User: The target is pyridoxamine 5'-phosphate oxidase from Patulibacter, possibly a single domain of it: MSTSLDGRPAELLTGVNFATVVTQDPDGRPHASVAWVHTDGTSVLLNSAEGRRWPRQLRDRGEALVVVRSEENPYEYVEIRARLVEDTHEGAREQIDELSHKYLGKDYPFLQPGEQRIRFGLAPTEVAHRGG

The starting binder is a nanobody, numbered sequentially along its chain: QVQLQESGGGLVQAGGSLRLSCVASGRTLSDDFTVWFRQAPGKERKFVAAIVIGVTFYAESVKGRFTISRDNAKNTVHLQMNSLKPEDTAVYYCHSQDVFRQDEYWGKGTQVTVSS

The two are predicted to dock like this:
Amino acid sequence: MSTSLDGRPAELLTGVNFATVVTQDPDGRPHASVAWVHTDGTSVLLNSAEGRRWPRQLRDRGEALVVVRSEENPYEYVEIRARLVEDTHEGAREQIDELSHKYLGKDYPFLQPGEQRIRFGLAPTEVAHRGG
Amino acid sequence: QVQLQESGGGLVQAGGSLRLSCVASGRTLSDDFTVWFRQAPGKERKFVAAIVIGVTFYAESVKGRFTISRDNAKNTVHLQMNSLKPEDTAVYYCHSQDVFRQDEYWGKGTQVTVSS
């Protein structure tokens, strides 16, 4: 068990792989959402918009499970339990454009009128690499 | 066709144990989002425990008493229920969901009755 985002776990987060973000409602039931992901080597970096379930649930509990499966090897994945440490609108538009360049090769093309993006940083509390 | 079948319910004295099983046919449970729910007569269905890939989640009322697990060789998810209480009496349902395809499957339920 590790809390470090280095080596292969970091490669999975920096590569073009999709995250499953698992958040919980008040009675503890988990819900899963697919999201773009990145890392700066210290935190799991996510972006969302106001009004969605998983940002609300993440804020309510202050934690989430993030699972990133390799697109090259579907049996390889990393499980990251993480604590919410950054929640801000500052730089969120810039971040979603950066993520969009990673996944789509261009600035984020789906921003809706009135949409308010959110930048999340999550500090790992447990990192487990499987299948590698 | 995907089907879920629960088993292992029954009548047990308070303080006792039961082990529920959920067996899938038509798909593999190892990658699924599998949840146990329970429903007492006249009440809404409530979350009990879940296993998502390899990570477990529990309702507060059962934490420390119930353990959810997966046996990939038998394509089965289990719910080990220890220190049972009369308030655990309910029909227990197995639910499975494929996150990417949004397909959901329910079992028919198994009755658990805990006597004083």
């Amino acid at each position: 068990m590790s809390t470090s985002l280095d080596g292969r776990p970091a490669e999975l987060l920096t590569g073009v792989n999709f995250a499953t973000v698992v958040t919980q409602d008040p009675d503890g039931r988990p819900h899963a959402s697919v999201a773009w992901v990145h890392t700066d080597g210290t935190s799991v970096l996510l972006n969302s918009a106001e009004g969605r379930r998983w940002p609300r649930q993440l804020r309510d509990r202050g934690e989430a499970l993030v699972v990133v499966r390799s697109e090259e090897n579907p049996y390889e994945y990393v499980e990251i339990r993480a604590r919410l440490v950054e929640d801000t609108h500052e730089g969120a538009r810039e971040q979603i454009d950066e993520l969009s360049h990673k996944y789509l090769g261009k600035d984020y093309p789906f921003l809706q009128p009135g949409e308010q993006r959110i930048r999340f940083g999550l500090a790992p509390t447990e990192v487990a690499h499987r299948g590698g | 066709q995907v089907q879920l079948q629960e088993s292992g319910g029954g009548l047990v004295q308070a303080g006792g144990s039961l082990r529920l099983s959920c067996v899938a046919s038509g798909r593999t449970l190892s990658d699924d989002f599998t949840v146990w729910f329970r429903q007492a007569p006249g009440k809404e269905r409530k979350f009990v425990a879940a296993i998502v890939i390899g990570v477990t989640f529990y309702a507060e009322s059962v934490k420390g008493r119930f353990t959810i697990s997966r046996d990939n060789a038998k394509n089965t998810v289990h719910l080990q229920m220890n220190s049972l209480k009369p308030e655990d009496t309910a029909v227990y349902y197995c639910h499975s969901q494929d996150v990417f395809r949004q397909d959901e499957y329910w079992g028919k339920g198994t009755q658990v009755t805990v006597s004083s």

Where does it sit on the target?

Model: It lies mostly across β-strands. Target P30 is surrounded by binder F33, F47, A50, V52 and F57, while the framework residues F37 and F47 reach the target's D27–R29 stretch. In CDR2, I53 meets target V67 and Y77, and V55 meets L65. In CDR3, V99 and F100 rest on target A32 and V34. Binder D31 adds a salt bridge to target R69.

All structures and outcomes here are computed predictions, with no measurement behind them. Each candidate is compared with the template, meaning the best design so far.

User: What does V52L, in CDR2, do?

Model: It ranks better and becomes the template. Valine touches target P30, whereas the longer leucine reaches T20 and V67, whose methyl groups probably suit its nonpolar tip. The surroundings adjust too: binder I53 trades target V67 for R69, binder F47 loses G28, and binder A50 loses P30.

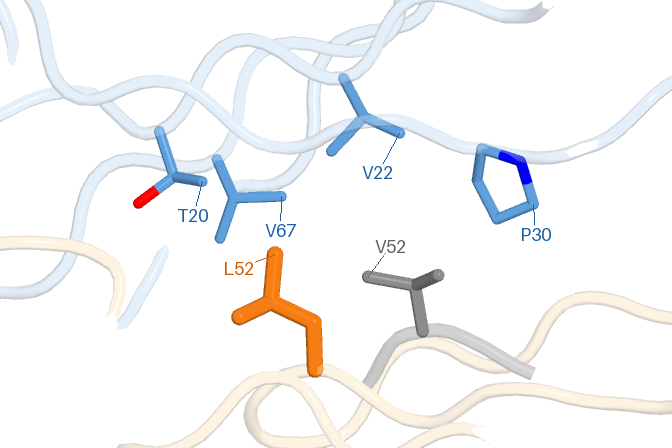
V52L near target T20, V22, P30 and V67, with the old side chain in gray, the new one in orange and target residues in blue. The close-ups each come from a single predicted structure, whose polar contacts are dashed; only those that persist from model to model count as bonds in the text.

User: And F33Y, in CDR1?

Model: Predicted affinity decreases sharply, so F33 stays. The phenylalanine lies against target P30, H31 and A32, but with tyrosine the binder has no reliable placement. The only addition is a hydroxyl, which suggests that this spot tolerates extra length or polarity poorly.

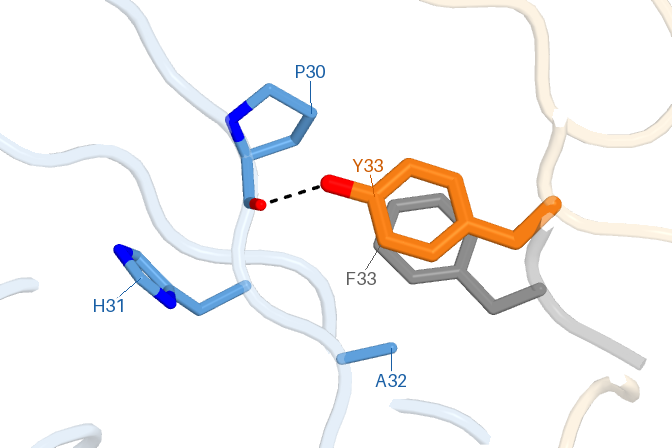
F33Y with target P30, H31 and A32.

User: How does V55I, in CDR2, compare?

Model: It is superior by the score and is carried forward alongside L52. In the template, V55 touches target L65 and E79. Isoleucine keeps both and adds V67, while binder F47 regains target G28. One more carbon on the same β-branched shape plausibly covers this aliphatic patch more fully.

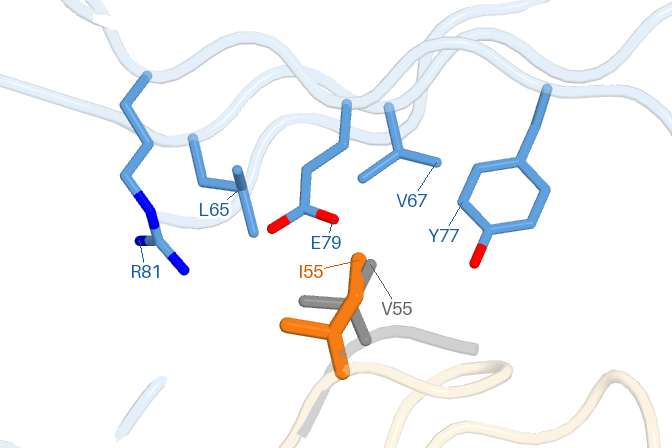
V55I among target L65, V67, Y77, E79 and R81.

User: What about V99P, in CDR3?

Model: This candidate ranks far worse and is dropped. The template's valine sits along target A32, S33 and V34, while proline only grazes A32 and V34. Proline also restricts the backbone and removes its NH, so a change in loop shape may add to the lost packing.

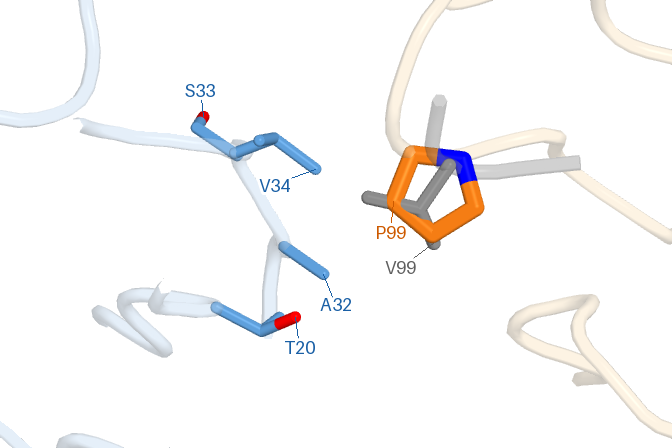
V99P beside target T20, A32, S33 and V34.

User: And V99Y at the same position?

Model: It is expected to reduce affinity greatly, and V99 remains. Tyrosine touches and hydrogen-bonds to target T20, but gives up the valine's contacts with A32, S33 and V34. Binder F57 also loses target L65. The ring seems too large for the valine's place, and the new hydrogen bond does not compensate.

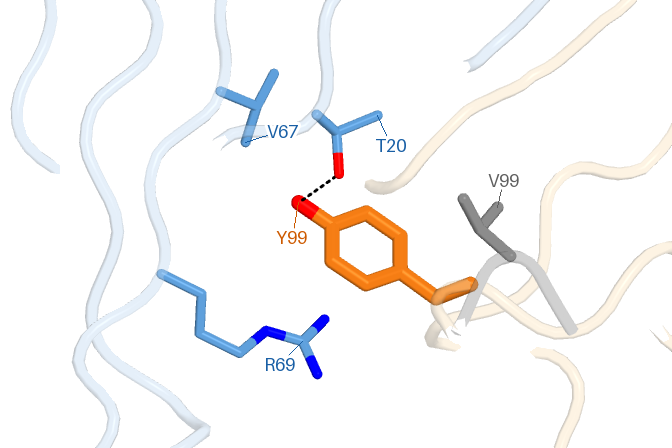
V99Y with target T20, V67 and R69, the old binder laid onto the new pose.

User: Next door in CDR3, what happens with F100V?

Model: It ranks worse, leaving the template unchanged. Here the phenylalanine spans target F18 and V34. Valine loses F18 and hardly reaches V34, so it is probably too short for this hydrophobic surface.

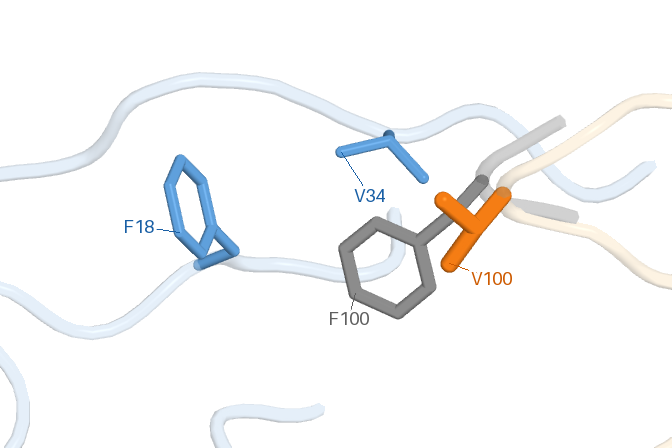
F100V facing target F18 and V34.

User: How does F100I fare?

Model: It is inferior by the score and is also set aside. Like valine, isoleucine misses target F18 and only brushes V34. Both branch close to the backbone and extend less far than phenylalanine, which suggests that being hydrophobic is insufficient without reach.

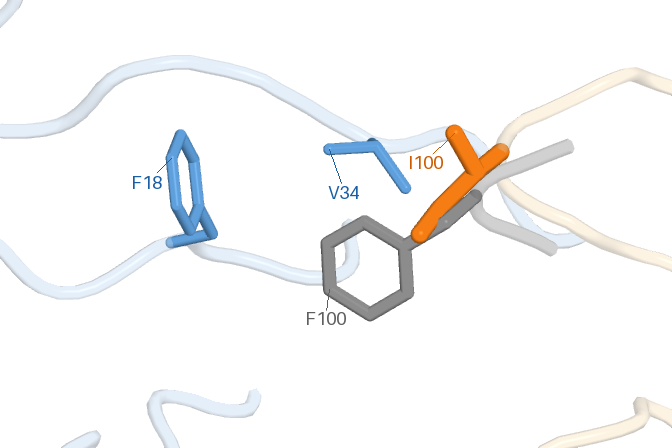
F100I facing target F18 and V34.

User: What is the effect of D31F, in CDR1?

Model: Predicted affinity decreases, so D31 is retained. Aspartate forms a salt bridge with target R69. Phenylalanine lies against R69, P74 and Y75 but cannot pair with the arginine's positive charge. The charge pair appears to be worth more than the wider contact.

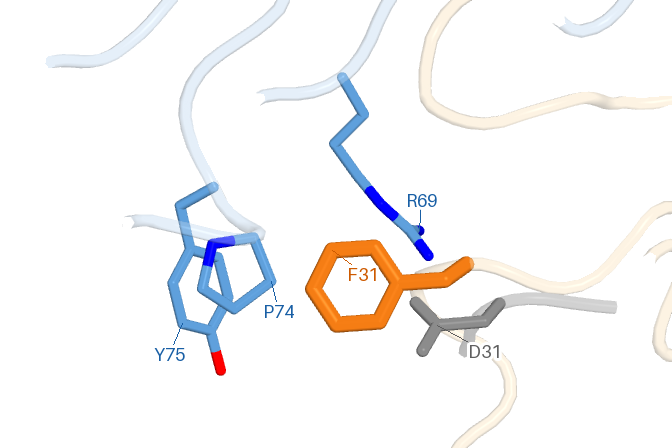
D31F near target R69, P74 and Y75.

User: What does F100M give?

Model: It ranks about level with the template, which keeps F100. Methionine touches target F18 and V34, just as phenylalanine does. Taken with valine and isoleucine, this suggests that the position needs a long nonpolar side chain, which need not be aromatic.

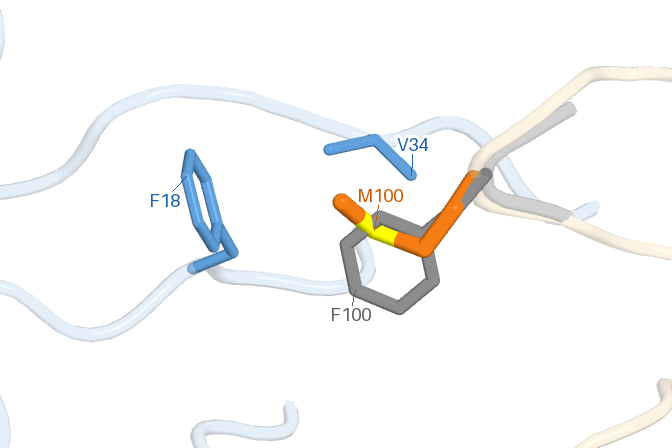
F100M with target F18 and V34.

User: And G54L, in CDR2?

Model: The candidate is far inferior by the score, and glycine stays. Both residues only skim target Y77, so the contacts do not explain the drop. Glycine can adopt backbone angles that are costly for other residues, and the CDR2 turn may depend on that freedom.

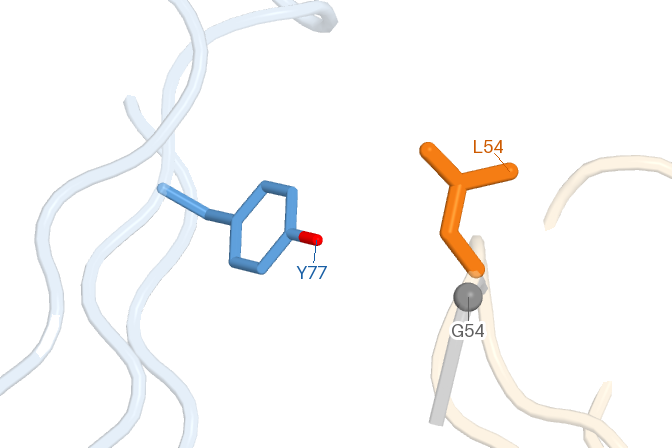
G54L next to target Y77.

User: Further along CDR2, how does F57V do?

Model: It ranks much worse and is discarded. The phenylalanine ring bridges target V22, P30 and L65, and with valine the prediction settles on no dependable binding arrangement. A small side chain presumably cannot cover this broad nonpolar patch, which makes F57 a likely anchor.

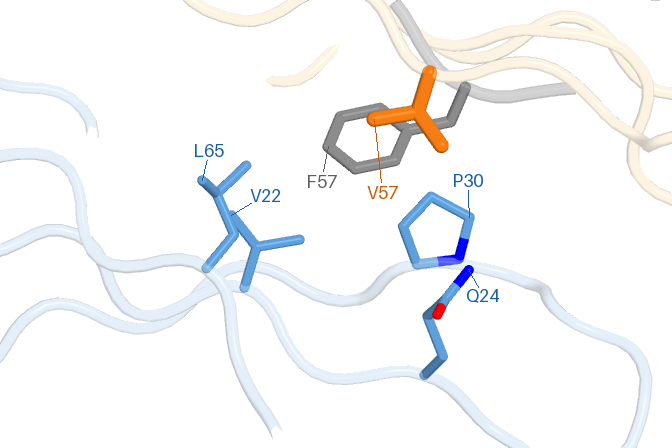
F57V with target V22, Q24, P30 and L65.

User: Back in CDR1, what about F33L?

Model: It is expected to enhance affinity greatly, and it joins L52 and I55 in the template. Leucine keeps the phenylalanine's contacts with target P30 and H31 but lets go of A32. Binder Q102 now hydrogen-bonds to the backbone of that A32, binder F47 gains target D27, and binder F57 gains Q24. In exchange, binder V99 loses target S33 and V34, and binder F100 loses F18.

The smaller nonpolar side chain may let the nanobody settle differently against the strands. The substitution earns the gain, but which of the shifted contacts delivers it is unclear.

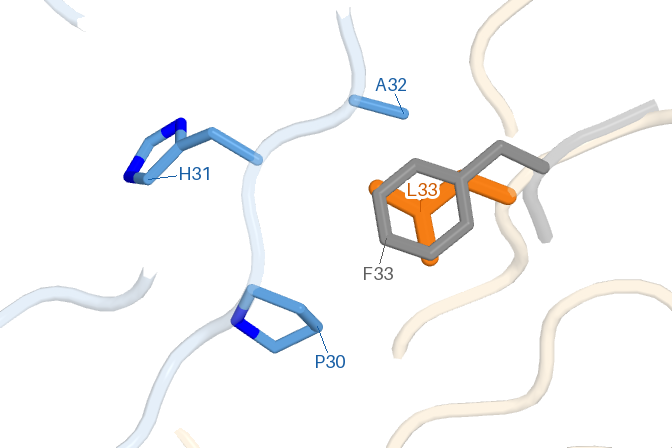
F33L against target P30, H31 and A32.

User: What does A59S, at the end of CDR2, change?

Model: Predicted affinity is essentially unchanged, and the template keeps A59. Alanine and serine both make only glancing contact with target D27. At this edge of the interface, the added hydroxyl seems neither to help nor to interfere.

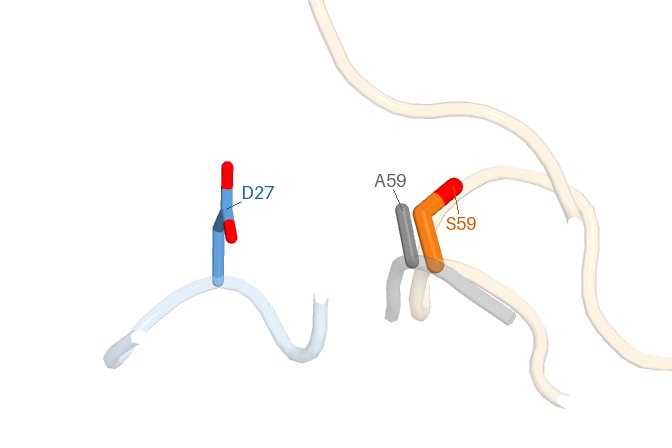
A59S near target D27.

User: And L33Q, in CDR1?

Model: Predicted affinity decreases steeply, so L33 stays. Leucine rests on target P30 and H31, whereas glutamine leaves the complex without a trustworthy predicted geometry. The two are broadly similar in size, so the polar amide is the likely problem. That fits the tyrosine result, since a polar group pressed against a proline ring sheds water without an obvious hydrogen-bond partner.

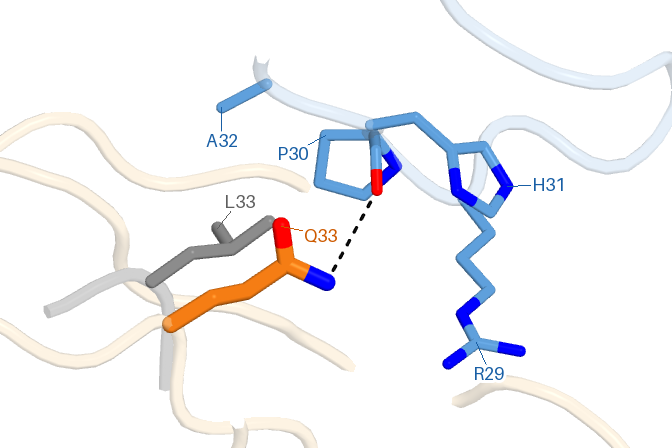
L33Q with target R29, P30, H31 and A32.

User: How does I53Y, in CDR2, come out?

Model: It is about equal by the score, and I53 is kept. In this template, isoleucine touches target Y77. Tyrosine instead lies against V67 and hydrogen-bonds to R69. One set of interactions appears to replace another of similar value.

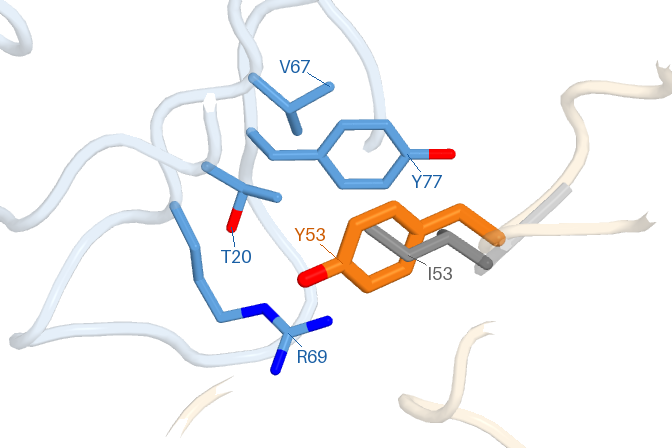
I53Y among target T20, V67, R69 and Y77.

User: Which design is best overall?

Model: The one carrying F33L/V52L/V55I, which ranks far better than the start and has a confidently predicted interface.

Its sequence is: QVQLQESGGGLVQAGGSLRLSCVASGRTLSDDLTVWFRQAPGKERKFVAAILIGITFYAESVKGRFTISRDNAKNTVHLQMNSLKPEDTAVYYCHSQDVFRQDEYWGKGTQVTVSS

Some contacts seen along the way do not persist. In the final model, L52 is no longer among the main contact residues, and I55 touches target L65 and E79 but not V67, so the explanations for those two gains remain tentative.

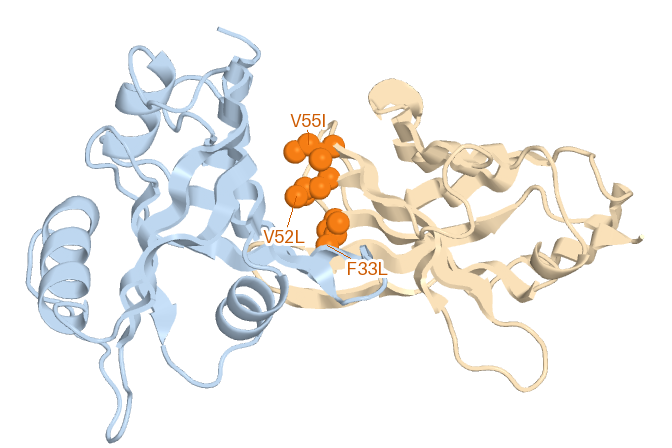
The whole final complex, with the target in pale blue, the binder in pale orange and the side chains that differ from the start as orange spheres.

User: So what does this target want from a binder?

Model: The predictions favor well-fitted nonpolar side chains around target P30. At binder position 33, that means leucine over phenylalanine, and at 57, a large ring covering target V22, Q24 and P30. Binder F37, F47 and A50 complete the cover of target D27–P30, though their individual importance is untested. In CDR2, leucine at 52 and isoleucine at 55 are each preferred to valine, and 54 does best left as glycine.

In CDR3, the predictions favor valine at 99, beside target A32, and a long hydrophobic residue such as phenylalanine or methionine at 100, toward target V34. The main polar links are binder D31 to target R69 and binder Q102 to the backbone of target A32. There is some latitude at binder 53, which accepts tyrosine, and 59, which accepts serine.

The changes that the predictions disfavor are polar groups at binder 33, shorter β-branched residues at 57 or 100, proline or tyrosine at 99, leucine at 54, and trading the charge at 31 for a hydrophobic ring.